The target is a DUF7674 domain-containing protein from Chitinophagaceae: MITRYEVPVLLKATIPDLQQTCMPAKASLEIYVAMNSFTDLTRHAVEDHNMNLAKRCFTLAEKLYREGDSLVKLLIENCFVYSFSLFMPKDRHEMLIVESMIPASLYNLYVKQVSASGC

The starting design is a 94-residue minibinder: GKLEELIILFLALLDRLEKQFEEKLERALEEFKEAIKEAEKKKENDEEKKERAKEKFLREAHKIDNQFEDRIEKIEKFFEDELKEVEEKERKKQ

Predicted starting complex, target first:
């Protein structure tokens, strides 16, 4: 199980671009800042068509969702996956490319979020 | 203490979700403005196209609002359960 305390170090070790993230003075906010930076980096990678970086981010996010503690799972679902609508392209061809990079478990969370919105 | 740390984290997550919610609404609003602009460039049926754009925006805004409320509910439940666990552990130490 990947604990909430390991995630900031794990993210920086796995994704070198996150090594420049400033950590807050309060240790309780380290996971929050790390997850925000990871989410923002993933979004920018998709928007910039950096497919290798995007795939690495999605693969790591799937591992965190699968192996993380309850807070880590919550953050992947409600911070990371919730952000997906911000970078989904309108063009069908581009959308299929982005969807092909997203692991099935995370894509299922996204679909549940967007399809449950109708009463 | 652990209680204070949970509250700080909870409030920070609510703030992050609110900012993402606002950005999603801004994007929906920009799409609506673009659709109105396109309808105004066409000489015919502008009012019908404008009405369809408005209906689409209202549907999208409703979906965005419900998604936000669903996320808030999940986060509130998580932190409610975590706070109860902290309170139970502190009682047992006394």
């Amino acid at each position: 199980m990947i604990t909430r305390y390991e995630v900031p170090v794990l993210l920086k070790a796995t994704i070198p671009d996150l090594q420049q993230t400033c950590m807050p003075a309060k240790a309780s906010l380290e996971i929050y800042v790390a997850m925000n930076s990871f989410t923002d980096l993933t979004r920018h990678a998709v928007e910039d068509h950096n497919m290798n970086l995007a795939k690495r981010c999605f693969t790591l996010a799937e591992k965190l969702y699968r192996e993380g503690d309850s807070l880590v799972k919550l953050l992947i679902e409600n911070c990371f996956v919730y952000s997906f609508s911000l970078f989904m392209p309108k063009d069908r061809h581009e959308m299929l490319i982005v969807e092909s990079m997203i692991p099935a478990s995370l894509y299922n969370l996204y679909v549940k979020q967007v399809s449950a919105s109708g009463c | 203490g652990k209680l204070e740390e949970l509250i700080i984290l909870f409030l920070a997550l609510l703030d992050r979700l609110e900012k993402q919610f606002e950005e999603k609404l801004e994007r929906a609003l920009e799409e609506f403005k673009e659709a109105i602009k396109e309808a105004e460039k066409k000489k015919e049926n502008d009012e019908e196209k404008k009405e369809r754009a408005k209906e689409k925006f209202l549907r999208e805004a409703h979906k965005i609002d419900n998604q936000f409320e669903d996320r808030i509910e999940k986060i509130e439940k998580f932190f409610e359960d975590e706070l109860k666990e902290v309170e139970e552990k502190e009682r047992k130490k006394q």

All structures and binding outcomes here are in silico predictions from a model, not measurements.

The site is mostly helical. Target residues Tyr32, Leu71, Leu74, Leu75, Cys79, Tyr82 and Leu86 form a largely nonpolar surface, interrupted by Asn36 and Asn78 and bordered by charged residues such as Arg4, Arg43, Glu77 and Lys90. The binder lays two helices across it, making contact between positions 5 and 31 of helix 1 and positions 66 and 82 of helix 2. Each variant is compared with the parent sequence, the best design so far.

## Variant 1

Leu9His/Arg16His/Glu23Met/Lys63Asn mainly alters helix 1. On the target, Leu9 meets Ile31 and Leu71, Arg16 engages Tyr32, Asn36 and Asp40, Glu23 pairs with Arg43, and Lys63 grazes Ser117. Predicted binding is weaker, so the parent sequence stays. Both histidines find hydrogen bonds, but the salt bridges to target Asp40 and Arg43 disappear, along with some packing at the start of helix 1. These losses probably outweigh the gains.

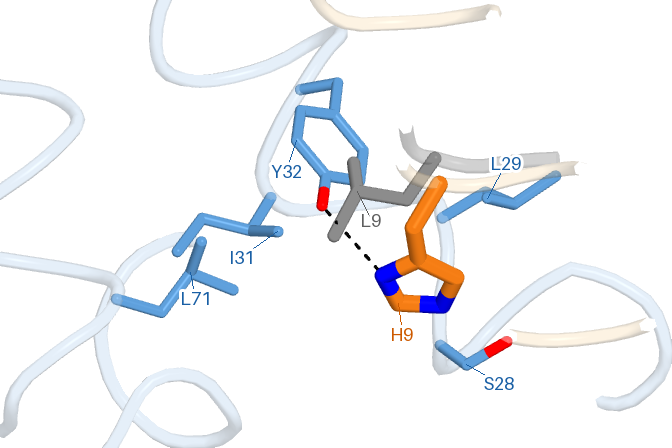
Leu9His is shown with the old side chain gray, the new one orange, and target residues including Ile31, Tyr32 and Leu71 blue. In every panel, a dashed line is a polar contact in that particular model; some don't hold up in repeat predictions, and the text doesn't count them.

## Variant 2

Arg16Phe/Lys74His removes Arg16, which hydrogen-bonds to target Asn36 and pairs with Asp40, and Lys74, which pairs with target Glu77. The variant outperforms in silico and becomes the parent sequence. Phe16 rests against target Tyr32, Asn36 and Cys79, while His74 contacts target Leu74 and Glu77 and hydrogen-bonds to Asn78. Ring packing may be worth more here than salt bridges, which compete with water, though neither change is tested alone.

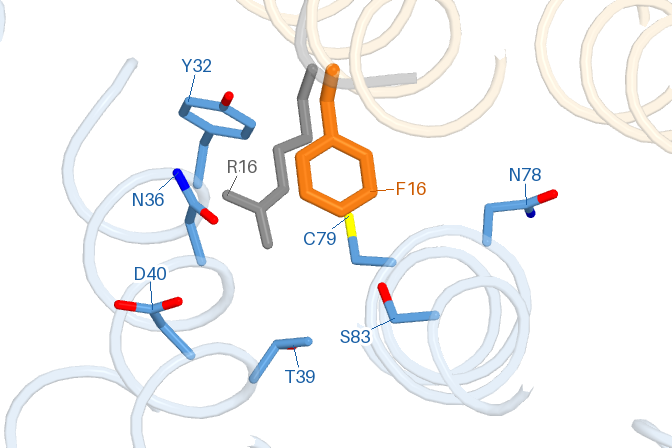
Arg16Phe is shown among target Tyr32, Asn36, Asp40 and Cys79.

## Variant 3

In Ala12Ser/Leu13Asp/Glu31Lys/Asp70Glu, the original Ala12 and Leu13 lie against target Tyr32, with Leu13 also reaching target Leu75. Binder Glu31 and Asp70 make only marginal contact. The calculation strongly disfavors the variant and cannot place it reliably. A likely cause is Asp13, whose carboxylate would have to shed water to sit on a nonpolar surface.

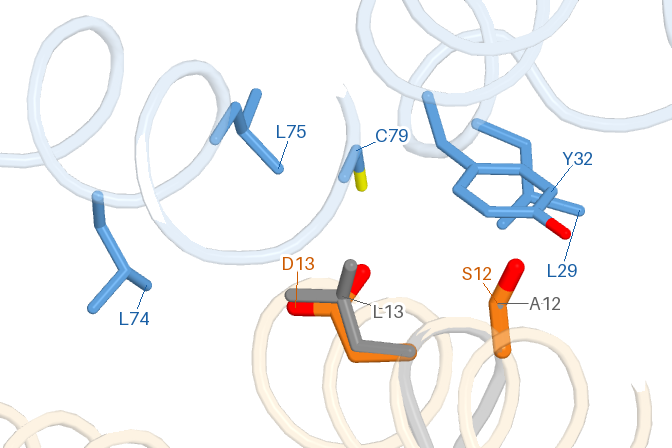
Leu13Asp and Ala12Ser are laid onto the parent's pose near target Tyr32 and Leu75.

## Variant 4

Glu5Ser/Ile75Thr/Phe79His/Glu82Phe replaces Glu5, beside target Ser28; Ile75 and Phe79, both touching target Leu74; and Glu82, salt-bridged to target Arg4. Predicted affinity is much lower. No dependable complex emerges, so the cause is uncertain: polar groups may cover the leucine poorly, and phenylalanine cannot replace the charge pair.

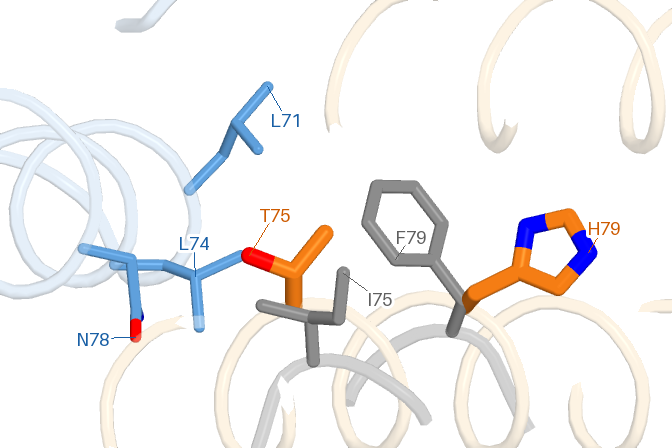
Ile75Thr and Phe79His are superimposed on the parent's pose beside target Leu71, Leu74 and Asn78.

## Variant 5

Leu13Met/Asn66Leu/Phe68Leu/Glu82Arg changes Leu13, on target Tyr32 and Leu75, and Glu82, the partner of target Arg4. Binder Asn66 has no consistent contact, and Phe68 only brushes target Tyr82. The combination is predicted to be highly deleterious, and its binding mode is unresolved. Repulsion between the new Arg82 and target Arg4 is one plausible reason.

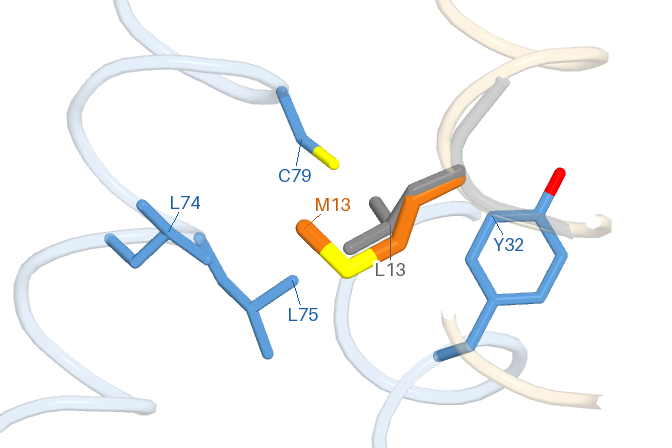
Leu13Met is laid onto the parent's pose among target Tyr32, Leu74, Leu75 and Cys79.

## Variant 6

Glu5Arg/Leu9Arg/Ala12Thr/Phe78Leu alters helix 1 residues touching target Ser28, Leu71 and Tyr32, respectively, plus Phe78, which covers target Ser70, Leu71 and Leu74. The variant underperforms by a wide margin in silico. Without a reliable structure, the suspects are a charge beside target Leu71 and the loss of the ring over the same patch.

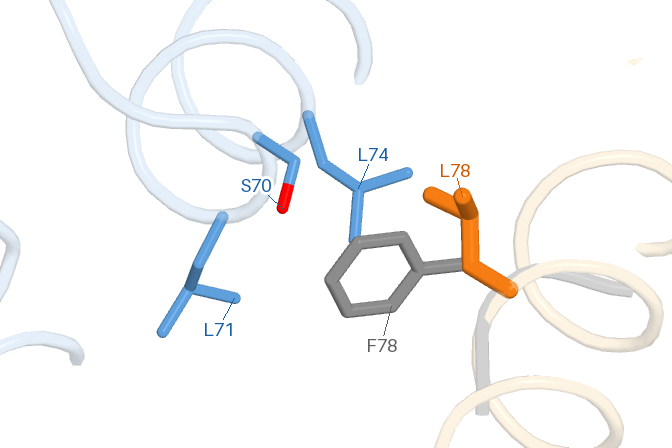
Phe78Leu is overlaid on the parent's pose against target Ser70, Leu71 and Leu74.

## Variant 7

Leu17Ile/Glu31Asn replaces Leu17, which rests on target Tyr82, and Glu31, which just reaches target Lys90. The pair is predicted to be neutral and is not carried forward. Ile17 adds contact with target Asn78, and Asn31 hydrogen-bonds to the lysine, but binder Ile75 loses target Leu74. The effects may cancel.

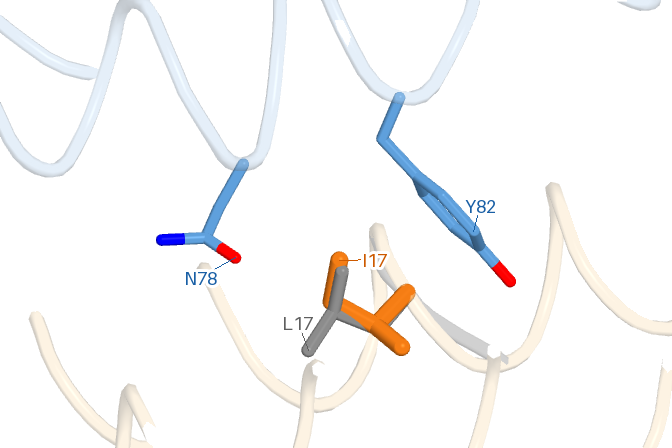
Leu17Ile is shown beside target Asn78 and Tyr82.

## Variant 8

Ile8Met/Ala12Leu/Leu13Met/Phe21Val exchanges nonpolar residues along helix 1. Ile8 touches target Lys26 and Leu29, Ala12 and Leu13 share target Tyr32, and Phe21 skims target Tyr82. Predicted binding is about the same, and the parent sequence stays. Met8 keeps target Leu29, Leu12 keeps target Tyr32, and Met13 sits on target Leu74 and Leu75. This face seems to accept some nonpolar reshaping, which makes Leu13Met a less likely cause of the result in variant 5.

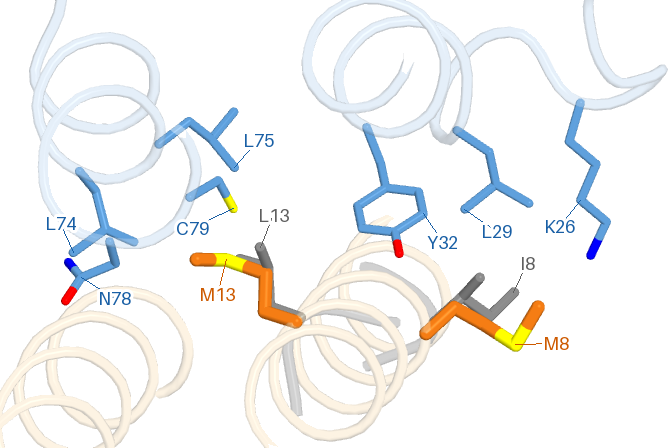
Leu13Met and Ile8Met are shown with target Lys26, Leu29, Tyr32, Leu74 and Leu75.

## Variant 9

In Leu17Ile/Ala39Ile/Lys63Met/Phe68Lys, the original Leu17 lies on target Tyr82, Phe68 grazes that ring, and Ala39 and Lys63 lack stable target contacts. Predicted affinity is higher, and all four changes enter the parent sequence. Ile17 again reaches target Asn78 while binder Ile75 loses target Leu74; Met63 and Lys68 only brush target Val114 and Tyr82. Since Leu17Ile also appears in the neutral variant 7, the contacts do not explain the gain.

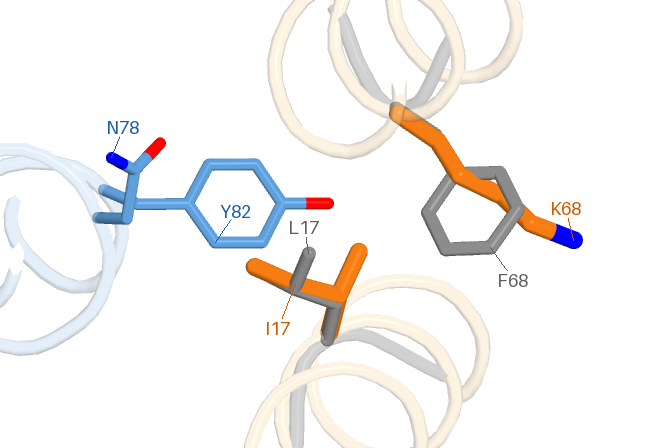
Leu17Ile and Phe68Lys are shown near target Asn78 and Tyr82.

## Variant 10

Gln20Lys/Phe78Leu removes Gln20, which leans on target Tyr82 and hydrogen-bonds to Ser83, and the ring covering target Ser70, Leu71 and Leu74. Predicted binding is far weaker, with no trustworthy placement of the binder. Phe78Leu is shared with variant 6, suggesting that leucine is too small for this patch, although Lys20 could also contribute.

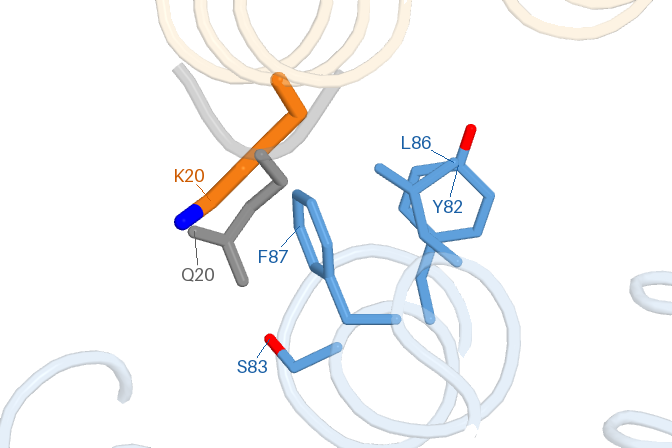
Gln20Lys is shown with target Tyr82, Ser83, Leu86 and Phe87.

## Variant 11

Gln20Lys/Asp70Asn again replaces the glutamine beside target Tyr82 and Ser83, now together with Asp70, which has no regular partner. The calculation shows no clear preference, so the parent sequence stays. Lys20 lies along target Tyr82 and Leu86, perhaps offsetting the lost hydrogen bond and the nearby positive charge of target Arg43. This tolerance points to Phe78Leu as the main liability in variant 10.

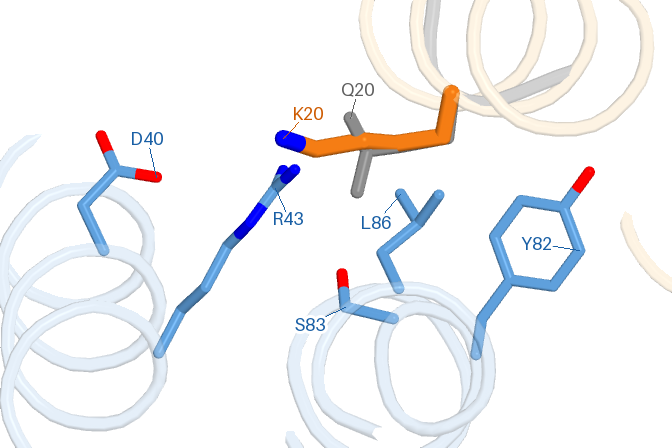
Gln20Lys is shown among target Arg43, Tyr82, Ser83 and Leu86.

## Variant 12

Leu13Val/Gln20Phe/Glu23Met/His74Arg spans both helices. Leu13 touches target Leu75, Glu23 pairs with target Arg43, and Gln20 and His74 hydrogen-bond to target Ser83 and Asn78, respectively. The variant is heavily disfavored by the calculation, and its contacts cannot be assigned. A shorter side chain at position 13 and disrupted polar pairings could each contribute.

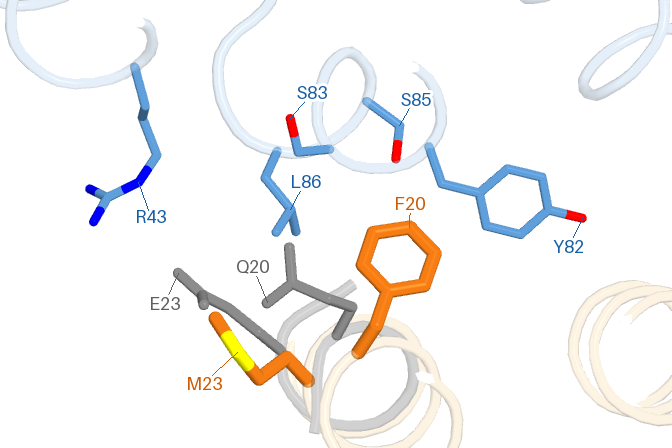
Gln20Phe and Glu23Met are shown near target Arg43, Tyr82, Ser83 and Leu86.

## Variant 13

Phe16Leu/Arg71Thr shortens two side chains. Phe16 contacts target Tyr32, Asn36 and Cys79, while Arg71 pairs with target Glu77, hydrogen-bonds to Asn78 and lies against Tyr82 and Gln113. The variant underperforms in silico. Leu16 no longer reaches target Asn36, and Thr71 touches target Asn78 and Tyr82 without either polar bond. Binder Gln20 also loses its hydrogen bond. Reduced reach at either changed position may be responsible.

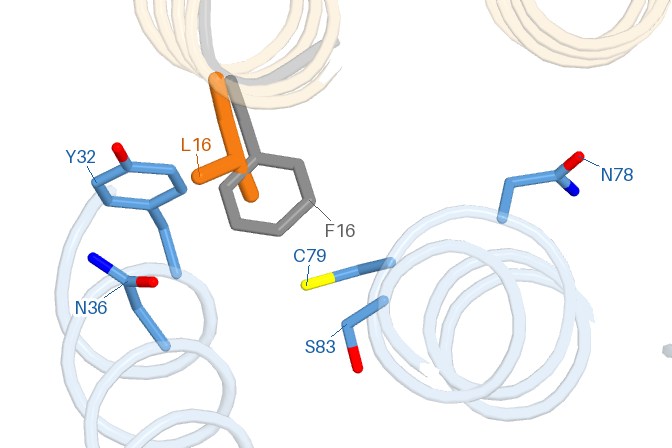
Phe16Leu is shown against target Tyr32, Asn36 and Cys79.

## Variant 14

Asp70Asn/Asp81Lys replaces two helix 2 aspartates that make no lasting target contact. Predicted affinity is essentially unchanged, and neither change is kept. Asn70 grazes target Ala116 and Lys81 finds no partner, so charge at these positions appears to matter little.

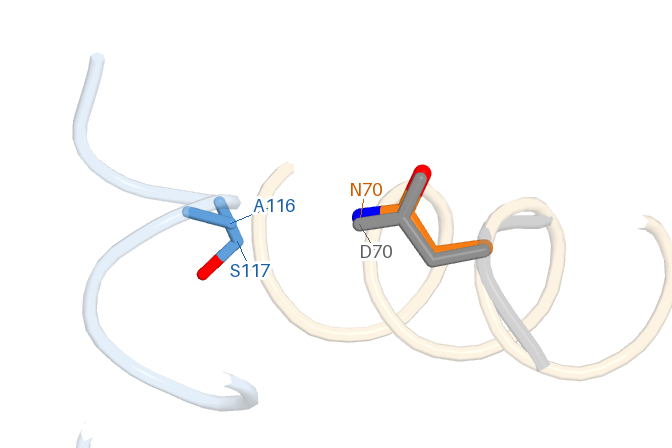
Asp70Asn is shown near target Ala116 and Ser117.

## Variant 15

Gln67Asn/His74Met changes Gln67, on target Val114, and His74, which engages target Leu74, Glu77 and Asn78. The variant matches the parent sequence in silico and does not replace it. Asn67 shifts to target Tyr82 and Gln113, while Met74 retains the histidine's packing without its hydrogen bond. That bond seems dispensable, or is offset by new contacts from binder Met63 and Ile75.

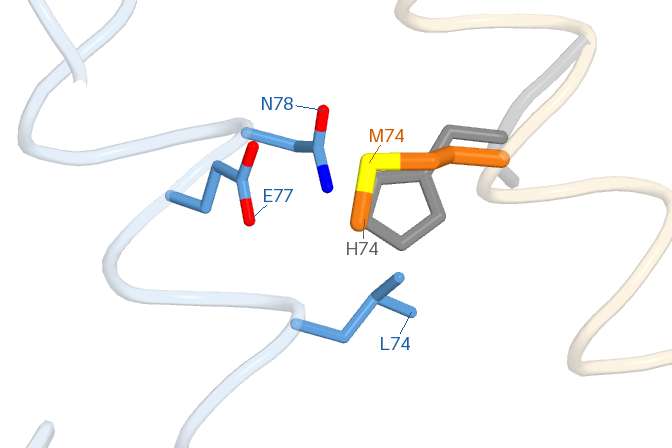
His74Met is shown beside target Leu74, Glu77 and Asn78.

## Variant 16

Glu34Asp/Asp70Asn alters one residue on each helix, neither consistently touching the target. The changes are predicted to be neutral and are dropped. Asp34 remains without a partner and Asn70 only skims target Ala116, as expected for peripheral positions.

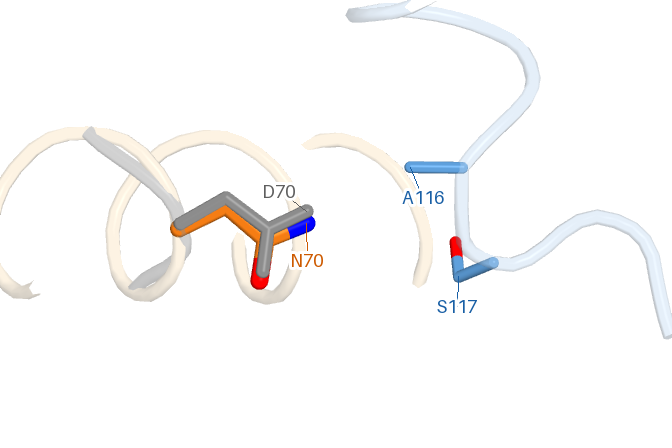
Asp70Asn is drawn with target Ala116 and Ser117.

## Variant 17

In Arg27Lys/Glu31Asn, the original Arg27 rests on target Leu86 and hydrogen-bonds to its backbone, close to target Arg43; Glu31 touches target Lys90. Predicted binding hardly moves, and the parent sequence stays. Lys27 preserves the backbone bond, and Asn31 hydrogen-bonds to target Lys90. Lost packing at position 27 may be balanced by less repulsion from the target arginine.

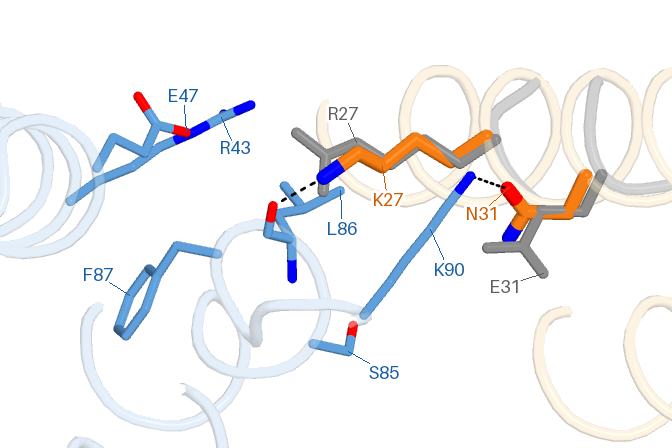
Arg27Lys and Glu31Asn are shown with target Arg43, Glu47, Leu86 and Lys90.

## Variant 18

Lys19Arg/His62Val replaces two residues with no stable target partner. The calculation neither favors nor disfavors the variant, and it is not adopted. Arg19 gains a hydrogen bond to target Tyr32, while Val62 stays unengaged. A bond at the rim probably offers little advantage over bonding to water.

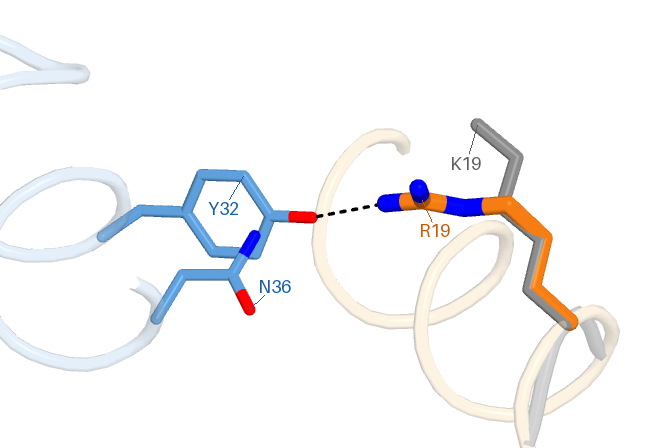
Lys19Arg is shown near target Tyr32 and Asn36.

## What the target wants

The best design carries Arg16Phe/Leu17Ile/Ala39Ile/Lys63Met/Phe68Lys/Lys74His, from variants 2 and 9, and its predicted binding is stronger than that of the starting design.

Its sequence is: GKLEELIILFLALLDFIEKQFEEKLERALEEFKEAIKEIEKKKENDEEKKERAKEKFLREAHMIDNQKEDRIEHIEKFFEDELKEVEEKERKKQ

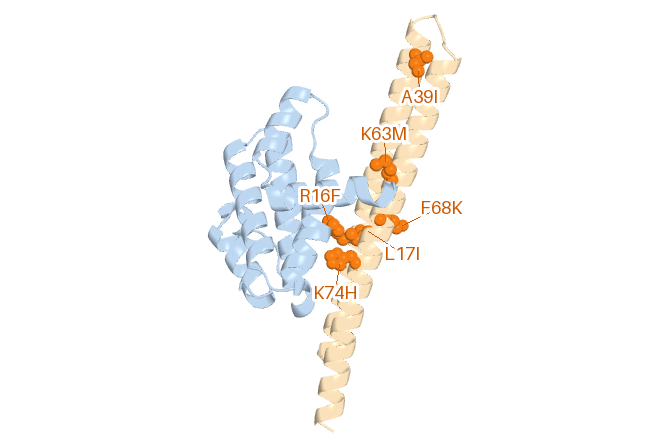
The final complex is shown with the target pale blue, the binder pale orange, and side chains that differ from the start as orange spheres.

The predictions favor a binder that covers the target's nonpolar surface. The clearest case is Phe78, over target Ser70, Leu71 and Leu74, where leucine appears insufficient. They also favor designs with a ring at position 16, against target Tyr32 and Cys79, and nonpolar side chains at 9, 13, 17 and 75. At position 74, histidine or methionine can lie against target Leu74 and Glu77.

Around this core, the favored designs keep Arg71 reaching target Glu77 and Asn78, and Glu23 and Glu82 paired with target Arg43 and Arg4. Binder Lys24 hydrogen-bonds to target Tyr82 and Ser85 in the model but is never varied. Position 20 accepts glutamine or lysine, and positions 19, 27, 31, 34, 70 and 81 tolerate some polar substitution.

The calculation disfavors variants that put charged or polar groups on the nonpolar face, shorten the large side chains at 16, 71 or 78, or remove the glutamates facing the target's arginines. Because every variant combines changes, these assignments to single positions remain inferences.